Refining a minibinder against a bacterial MBL fold metallo-hydrolase

The target is a bacterial metallo-hydrolase with the metallo-beta-lactamase (MBL) fold. The site considered here consists mostly of loops and mixes nonpolar, polar and charged side chains.

Target sequence: MSPTLYLRQIEVGEMANYVYLIGSTRTKKAAVIDPAWEIDRIVKLAQADGMRLTHILVTHTHPDHVGGKLFNLQIQGVAELLDRIDAKVIVHQAEASHLTPFAGSNIMRVEHGDTLSLGDIVVTMIHTPGHTPGSQCFLVQDHLIAGDTLFIGSCGRVDLPSSSPEQMYDSLTNRVMKLDDKTVVLPGHNYAAGRTSSSIGEERNTNPYLQCRSLAAFLRVTGHA

Starting minibinder, 63 residues: MSEDGVEILAKFEVDGKVRYLIIRDKDGKPYIVFLKNYEEQINKLPPEIREEVRRIVEEILKR

The predicted pose of the binder on its target:
Amino acid sequence: MSPTLYLRQIEVGEMANYVYLIGSTRTKKAAVIDPAWEIDRIVKLAQADGMRLTHILVTHTHPDHVGGKLFNLQIQGVAELLDRIDAKVIVHQAEASHLTPFAGSNIMRVEHGDTLSLGDIVVTMIHTPGHTPGSQCFLVQDHLIAGDTLFIGSCGRVDLPSSSPEQMYDSLTNRVMKLDDKTVVLPGHNYAAGRTSSSIGEERNTNPYLQCRSLAAFLRVTGHA
Amino acid sequence: MSEDGVEILAKFEVDGKVRYLIIRDKDGKPYIVFLKNYEEQINKLPPEIREEVRRIVEEILKR
Repeated sequence: MSPTLYLRQIEVGEMANYVYLIGSTRTKKAAVIDPAWEIDRIVKLAQADGMRLTHILVTHTHPDHVGGKLFNLQIQGVAELLDRIDAKVIVHQAEASHLTPFAGSNIMRVEHGDTLSLGDIVVTMIHTPGHTPGSQCFLVQDHLIAGDTLFIGSCGRVDLPSSSPEQMYDSLTNRVMKLDDKTVVLPGHNYAAGRTSSSIGEERNTNPYLQCRSLAAFLRVTGHA
Repeated sequence: MSEDGVEILAKFEVDGKVRYLIIRDKDGKPYIVFLKNYEEQINKLPPEIREEVRRIVEEILKR
């Protein structure tokens, strides 16, 4: 991690979600990624670290990542955070309409390859549809904040409404696995007991979903053939 | 599906331990039930399904 990169992994809520804070120690500007569940705690942690939250980055719009109703739960998220901070909400254009009730005019729609500057820190948007149509990862220096696209030893579910195993296979094969082997993988959930991160190199060699040699194999292991 | 009209739609496991369930009641309404502090979680459900859900959770934890 470069001397100016600020990065914090915060486990929140009942579904083992990771919220990330990223930013510049030089400018003190930061973004929060997938803020949900424990908004007061997230804000207090950023304040204790001396960081000013200027952006909210959304990997995808499921309620455990952005807040809202999930079955019998009401989860705090983007709406509650926007009551506390003045921030732009970065979301892939394919899912931006899902955030209108929460974020209104604060929404900034992005596409694959767009960048965001947090002072001297640059964040690149990598569109990785599959789990949802607007799923994206955030690449910042040597770190991939992967949401629910890639987990340690697994990948996001592709058996839900609006998911696509074909798109997930393409996203993993043609975008995620093209990253340098040293790239740190930071997942959206703490699903790997005892581990909080991995690397593209390790996942390439050990992740069964990345070991599929064809779309047909991927469809079989995900229960689609 | 249980004979009490509560159907398990999904179980989520980490290291062989179920962390939460997605269930459906007899009217088709879905609920998520976390096994961590399950007694507190069950008390938040509608009263009519609490005992059925408790039986399901305790059977899972017995294994």

All structures and outcomes below come from computational predictions assessed at the interface, not from measurements. Each round edits the current lead, the best design so far, and is compared with it. The first lead is the starting design, which cannot be placed reliably on the target.

Round 1 tries F12I, exchanging an aromatic ring in the binder's first strand for a branched aliphatic side chain. Phe12 has no assignable contacts. Predicted affinity is essentially unchanged, and the edit is not kept. The placement remains uncertain, so this says little about what the position needs.

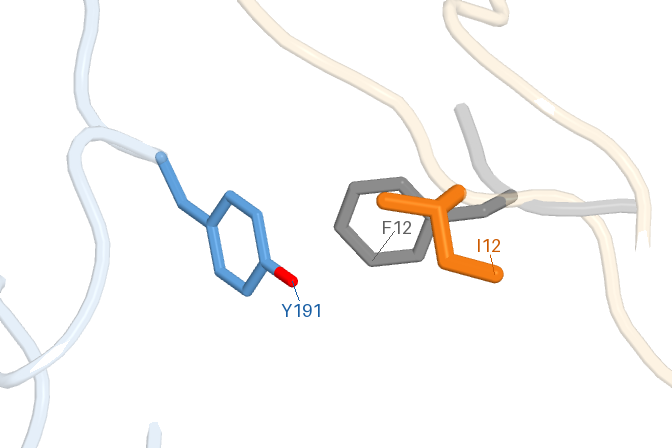
F12I near target Tyr191, with the old side chain in gray, the new one in orange and the target in blue. The close-ups each come from a single predicted structure, whose polar contacts are dashed; a bond that most other predictions lack is treated as absent in the text.

Round 2 applies F12V+Y31F+I32Q, which shrinks binder Phe12 and, in the third strand, removes the hydroxyl of Tyr31 and makes Ile32 polar. None has a dependable partner yet. The variant underperforms in silico and is dropped. Without a credible complex, no contact can explain the loss.

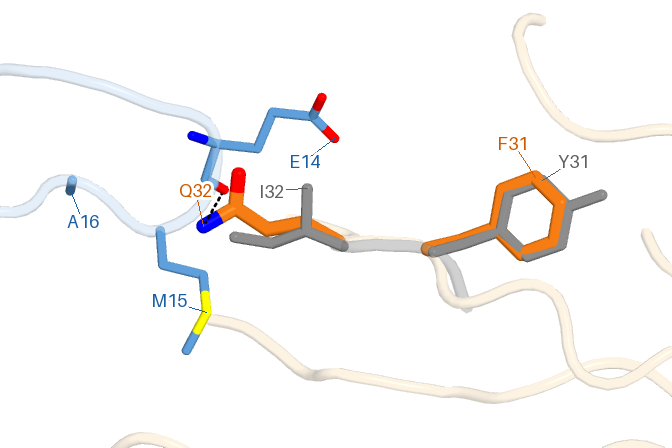
I32Q and Y31F with target Glu14, Met15 and Ala16, the old binder overlaid on the new pose.

In round 3, F12W+Y31F+F34R enlarges the ring at binder position 12, again removes the Tyr31 hydroxyl and puts a positive charge in the third strand. The old residues' contacts are unknown. The predicted effect is about neutral, and the current lead stays. The binder still has no settled position.

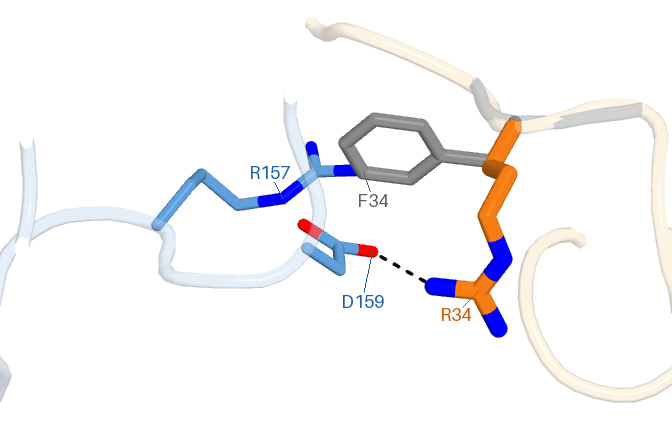
F34R with target Arg157 and Asp159, the old binder overlaid on the new pose.

Round 4 tests R19S+Y20W+I32T, changing two neighbors in the binder's second strand along with Ile32, all without established contacts. The combination is expected to reduce affinity and is discarded. Its placement is also unreliable, leaving the cause open.

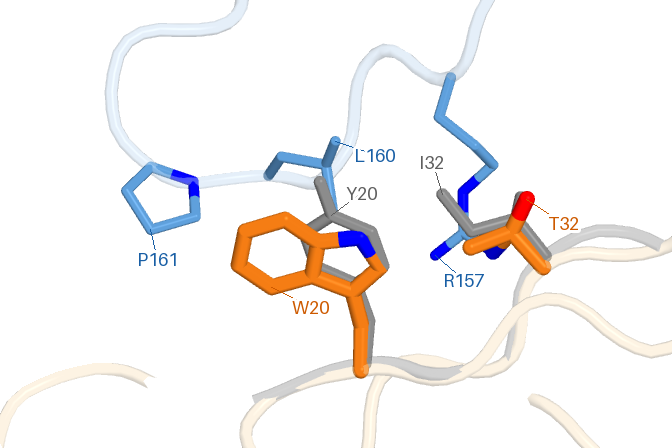
I32T and Y20W with target Arg157, Leu160 and Pro161, the old binder overlaid on the new pose.

Round 5 makes K44R in the binder's first helix, where Lys44 has no known partner. Predicted affinity increases, and the variant becomes the current lead. The binder now takes a well-defined position, with Arg44 forming a salt bridge to target Glu14. Both lysine and arginine are positive, so the gain probably comes from arginine's longer reach and flat guanidinium group, which is well shaped to pair with a carboxylate.

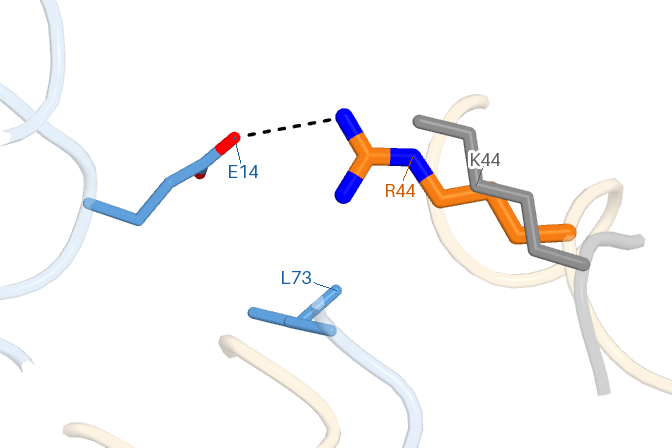
K44R with target Glu14 and Leu73.

Round 6 introduces A10I in the binder's first strand, where Ala10 makes no consistent contact with the target. The predicted effect is strongly negative, and the edit is rejected. The complex loses its defined arrangement. Interface contacts do not explain this, though the bulkier side chain may disturb the binder's own packing.

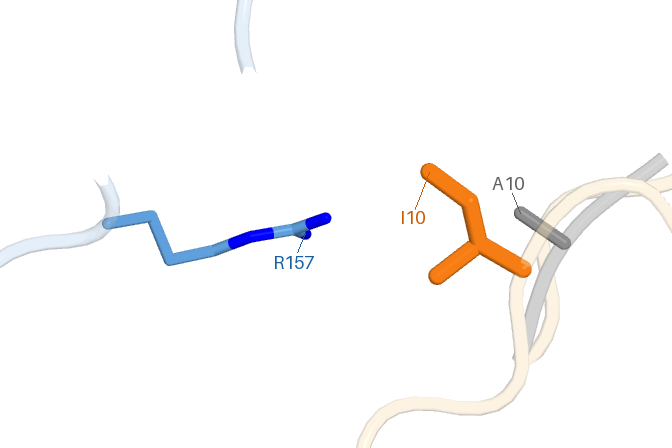
A10I with target Arg157.

Round 7 tries A10G, removing the methyl group of the same noncontacting alanine. The variant performs about equally in silico, so Ala10 stays. Glycine also lacks a lasting target contact. Together, the two edits suggest that this position mainly needs to be small.

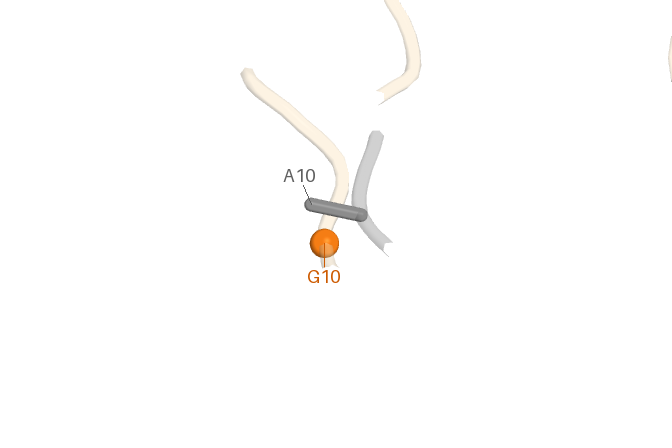
A10G, with no target residue close enough to be drawn.

Round 8 makes Y31H at binder Tyr31, which rests against target Asn72. Predicted affinity decreases sharply, and tyrosine is retained. The variant can no longer be placed with confidence. Histidine's smaller, more polar ring may be a poor substitute for tyrosine's broad packing surface.

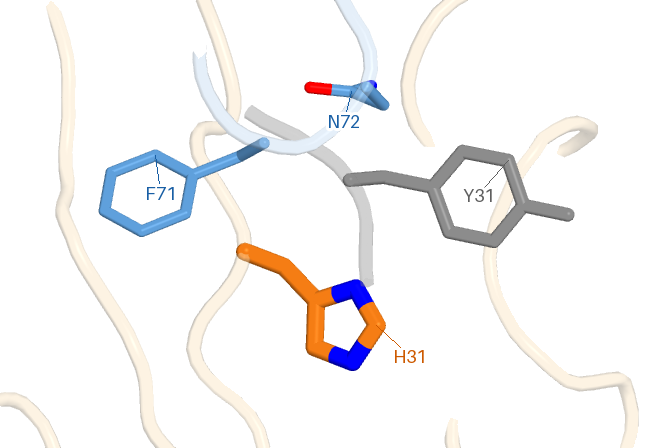
Y31H with target Phe71 and Asn72.

Round 9 combines F12Y+K17R+P30E. Binder Phe12 lies against target Arg157 and Tyr191, Lys17 in the second strand has no regular partner, and Pro30 in the third strand contacts target Phe71. The set is expected to hurt affinity and is not kept.

Tyr12 and Glu30 keep the old partners, and Arg17 gains none. Elsewhere, binder Tyr20 gains a hydrogen bond to target Arg157, binder Ile32 meets target Leu70, and binder Lys36 forms a salt bridge with target Glu11, while binder Arg19 loses its packing against target Tyr191. A carboxylate beside the target's nonpolar Phe71 is a plausible cost, but that edit is not isolated. Added contacts evidently do not guarantee a better prediction.

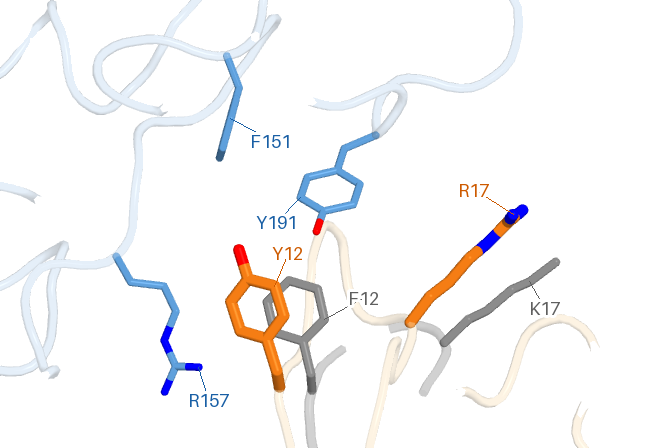
F12Y and K17R with target Phe151, Arg157 and Tyr191.

Round 10 applies D15L+K17R+I22V. Asp15, in a binder loop, only grazes target Tyr191, binder Lys17 has no steady partner, and Ile22 in the binder's second strand sits against target Phe71. The variant outperforms in silico and becomes the current lead, carrying all three edits forward.

Leu15 now packs against target Gly153 and Ala192, while binder Val22 keeps the Phe71 contact and binder Arg17 remains unengaged. Binder Arg19 gains a hydrogen bond to the backbone of target Tyr191, and the polar links made by binder Tyr20 and Lys36 in round 9 reappear. Leucine probably suits this small nonpolar patch better than aspartate, which is costly to strip of water, although the credit belongs to the set.

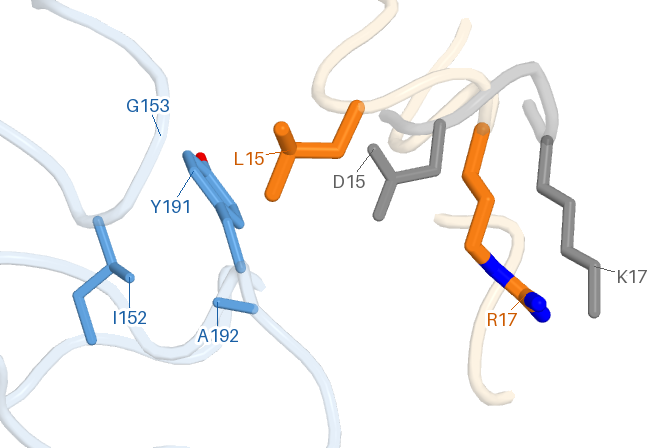
D15L and K17R with target Ile152, Gly153, Tyr191 and Ala192.

Round 11 tests V22S+P30W+R44V. Binder Val22 and Pro30 both touch target Phe71, while binder Arg44 pairs with target Glu14 and leans on target Leu73. These edits are expected to reduce affinity greatly and are dropped. No reliable complex remains. Valine cannot form the salt bridge, serine offers little nonpolar surface and tryptophan may be too large, so any of the three could contribute.

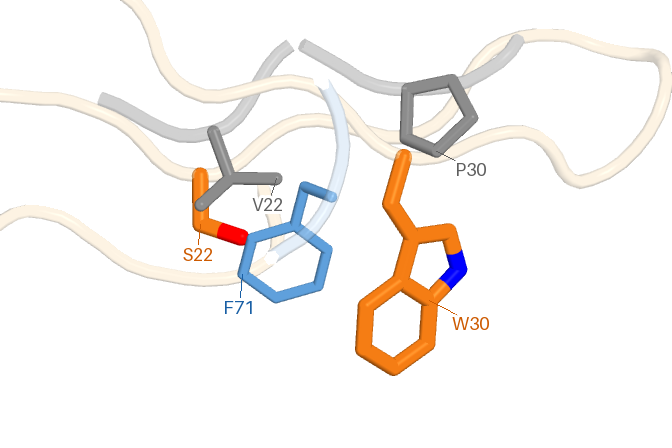
P30W and V22S with target Phe71.

Round 12 makes Y20F. Binder Tyr20 packs against target Met15 and hydrogen bonds to target Arg157. Predicted affinity decreases, so tyrosine stays. Phe20 preserves the methionine contact but loses the hydrogen bond. Because only a hydroxyl is removed, this is fairly direct evidence that the bond contributes in the model.

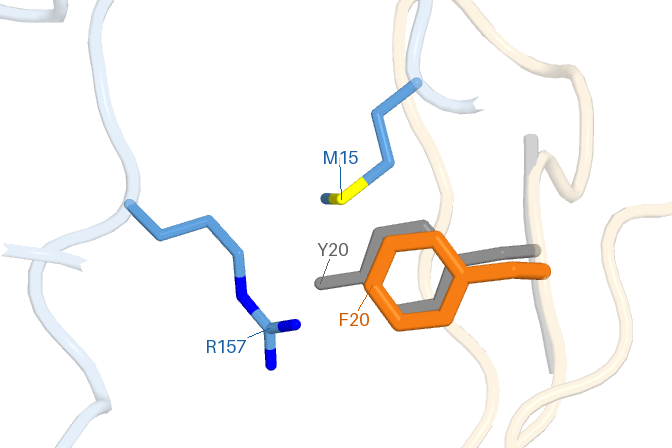
Y20F with target Met15 and Arg157.

Round 13 tries F34Q at binder Phe34, which nestles among target Glu14, Met15, Trp37 and Leu73. The variant underperforms in silico by a wide margin and is discarded. Its position on the target becomes uncertain. A flexible, polar amide probably cannot replace a phenyl ring in these largely hydrophobic surroundings. Round 3 also removed this ring, with little net effect, but there was then no defined interface to lose.

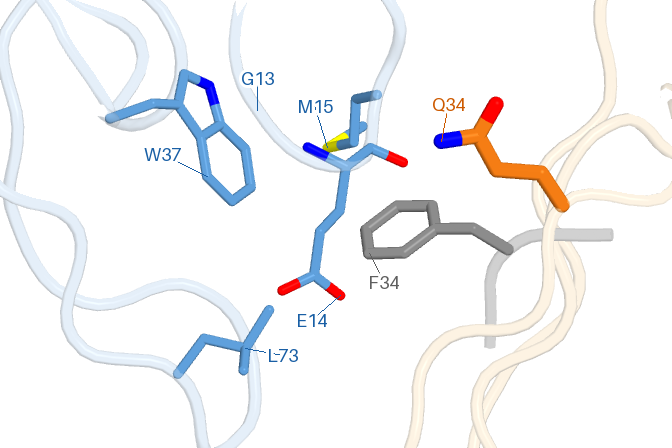
F34Q with target Gly13, Glu14, Met15, Trp37 and Leu73.

Round 14 makes F12Y alone, at the binder ring that contacts target Arg157 and Tyr191. The edit is expected to enhance affinity and joins the current lead. Tyr12 keeps both partners, and binder Lys36 gains a hydrogen bond to the backbone of target Gly13. The hydroxyl has no identified bond of its own, so a subtle shift in seating is one possible explanation. With F12Y and K17R both now accepted, P30E becomes the likelier culprit in round 9, though the backgrounds differ.

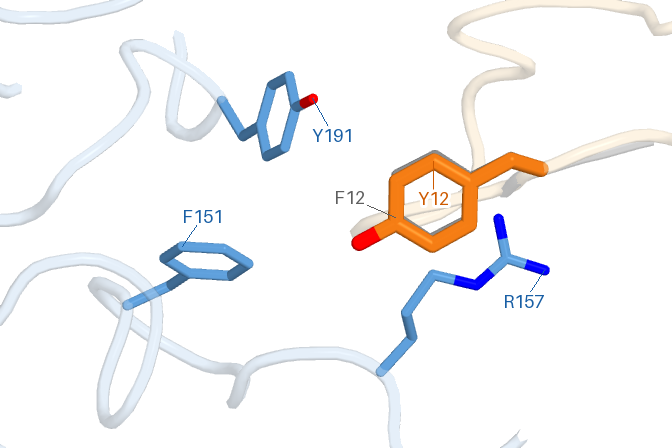
F12Y with target Phe151, Arg157 and Tyr191.

Round 15 introduces Q41S in the binder's first helix, where Gln41 lies against target Glu14. The predicted effect is positive, and the edit is kept. Ser41 only brushes that glutamate, so contacts alone do not explain the gain. The shorter side chain may leave target Glu14 more room to pair with binder Arg44.

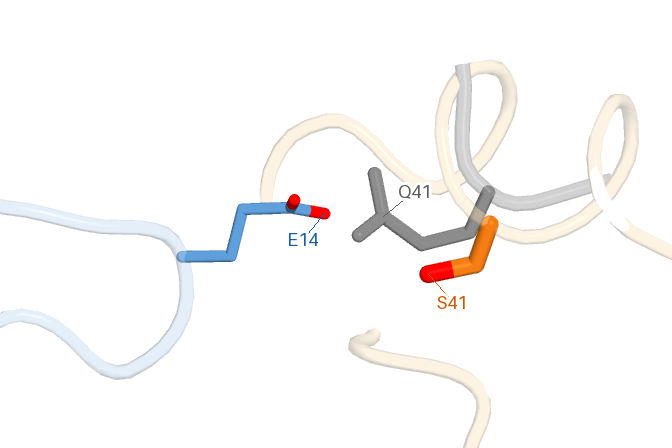
Q41S with target Glu14.

The best design overall carries F12Y+D15L+K17R+I22V+Q41S+K44R. It far outperforms the starting design in silico and has a confidently predicted interface.

Final sequence: MSEDGVEILAKYEVLGRVRYLVIRDKDGKPYIVFLKNYEESINRLPPEIREEVRRIVEEILKR

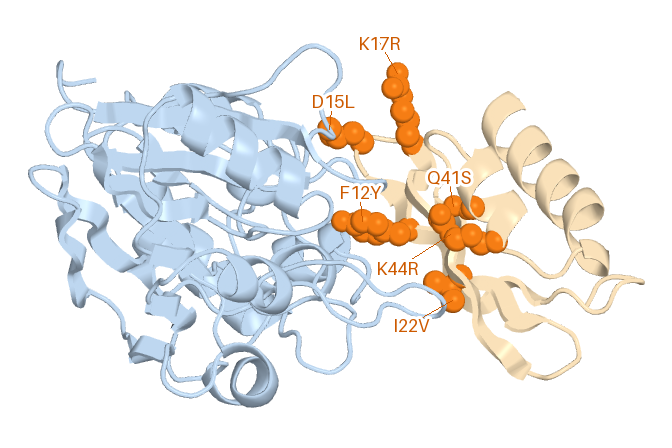
The whole final complex, with the target in pale blue, the binder in pale orange and side chains that differ from the start as orange spheres.

The predictions favor a binder whose third strand lies along the target loop from Leu70 to Leu73. Binder Ile32 supplies nonpolar packing and a backbone hydrogen bond to target Asn72, against which binder Tyr31 also rests. Binder Phe34 places a hydrophobic ring by target Met15, Trp37 and Leu73, and compact nonpolar residues at binder positions 22 and 30 cover target Phe71.

Around target Arg157 and Tyr191, the favored design has tyrosines at positions 12 and 20, valine at 14 and a hydrogen-bonding arginine at 19, with leucine at 15 reaching target Gly153, Ser154 and Ala192. Binder Arg44 and Lys36 supply positive charges for target Glu14 and Glu11, respectively, and serine is preferred to glutamine at binder position 41.

The predictions argue against bulk at binder position 10, histidine at 31, glutamine at 34 and loss of the Tyr20 hydroxyl. Less directly, the combined edits caution against a charged or bulky residue at 30, a polar one at 22 and giving up the arginine at 44.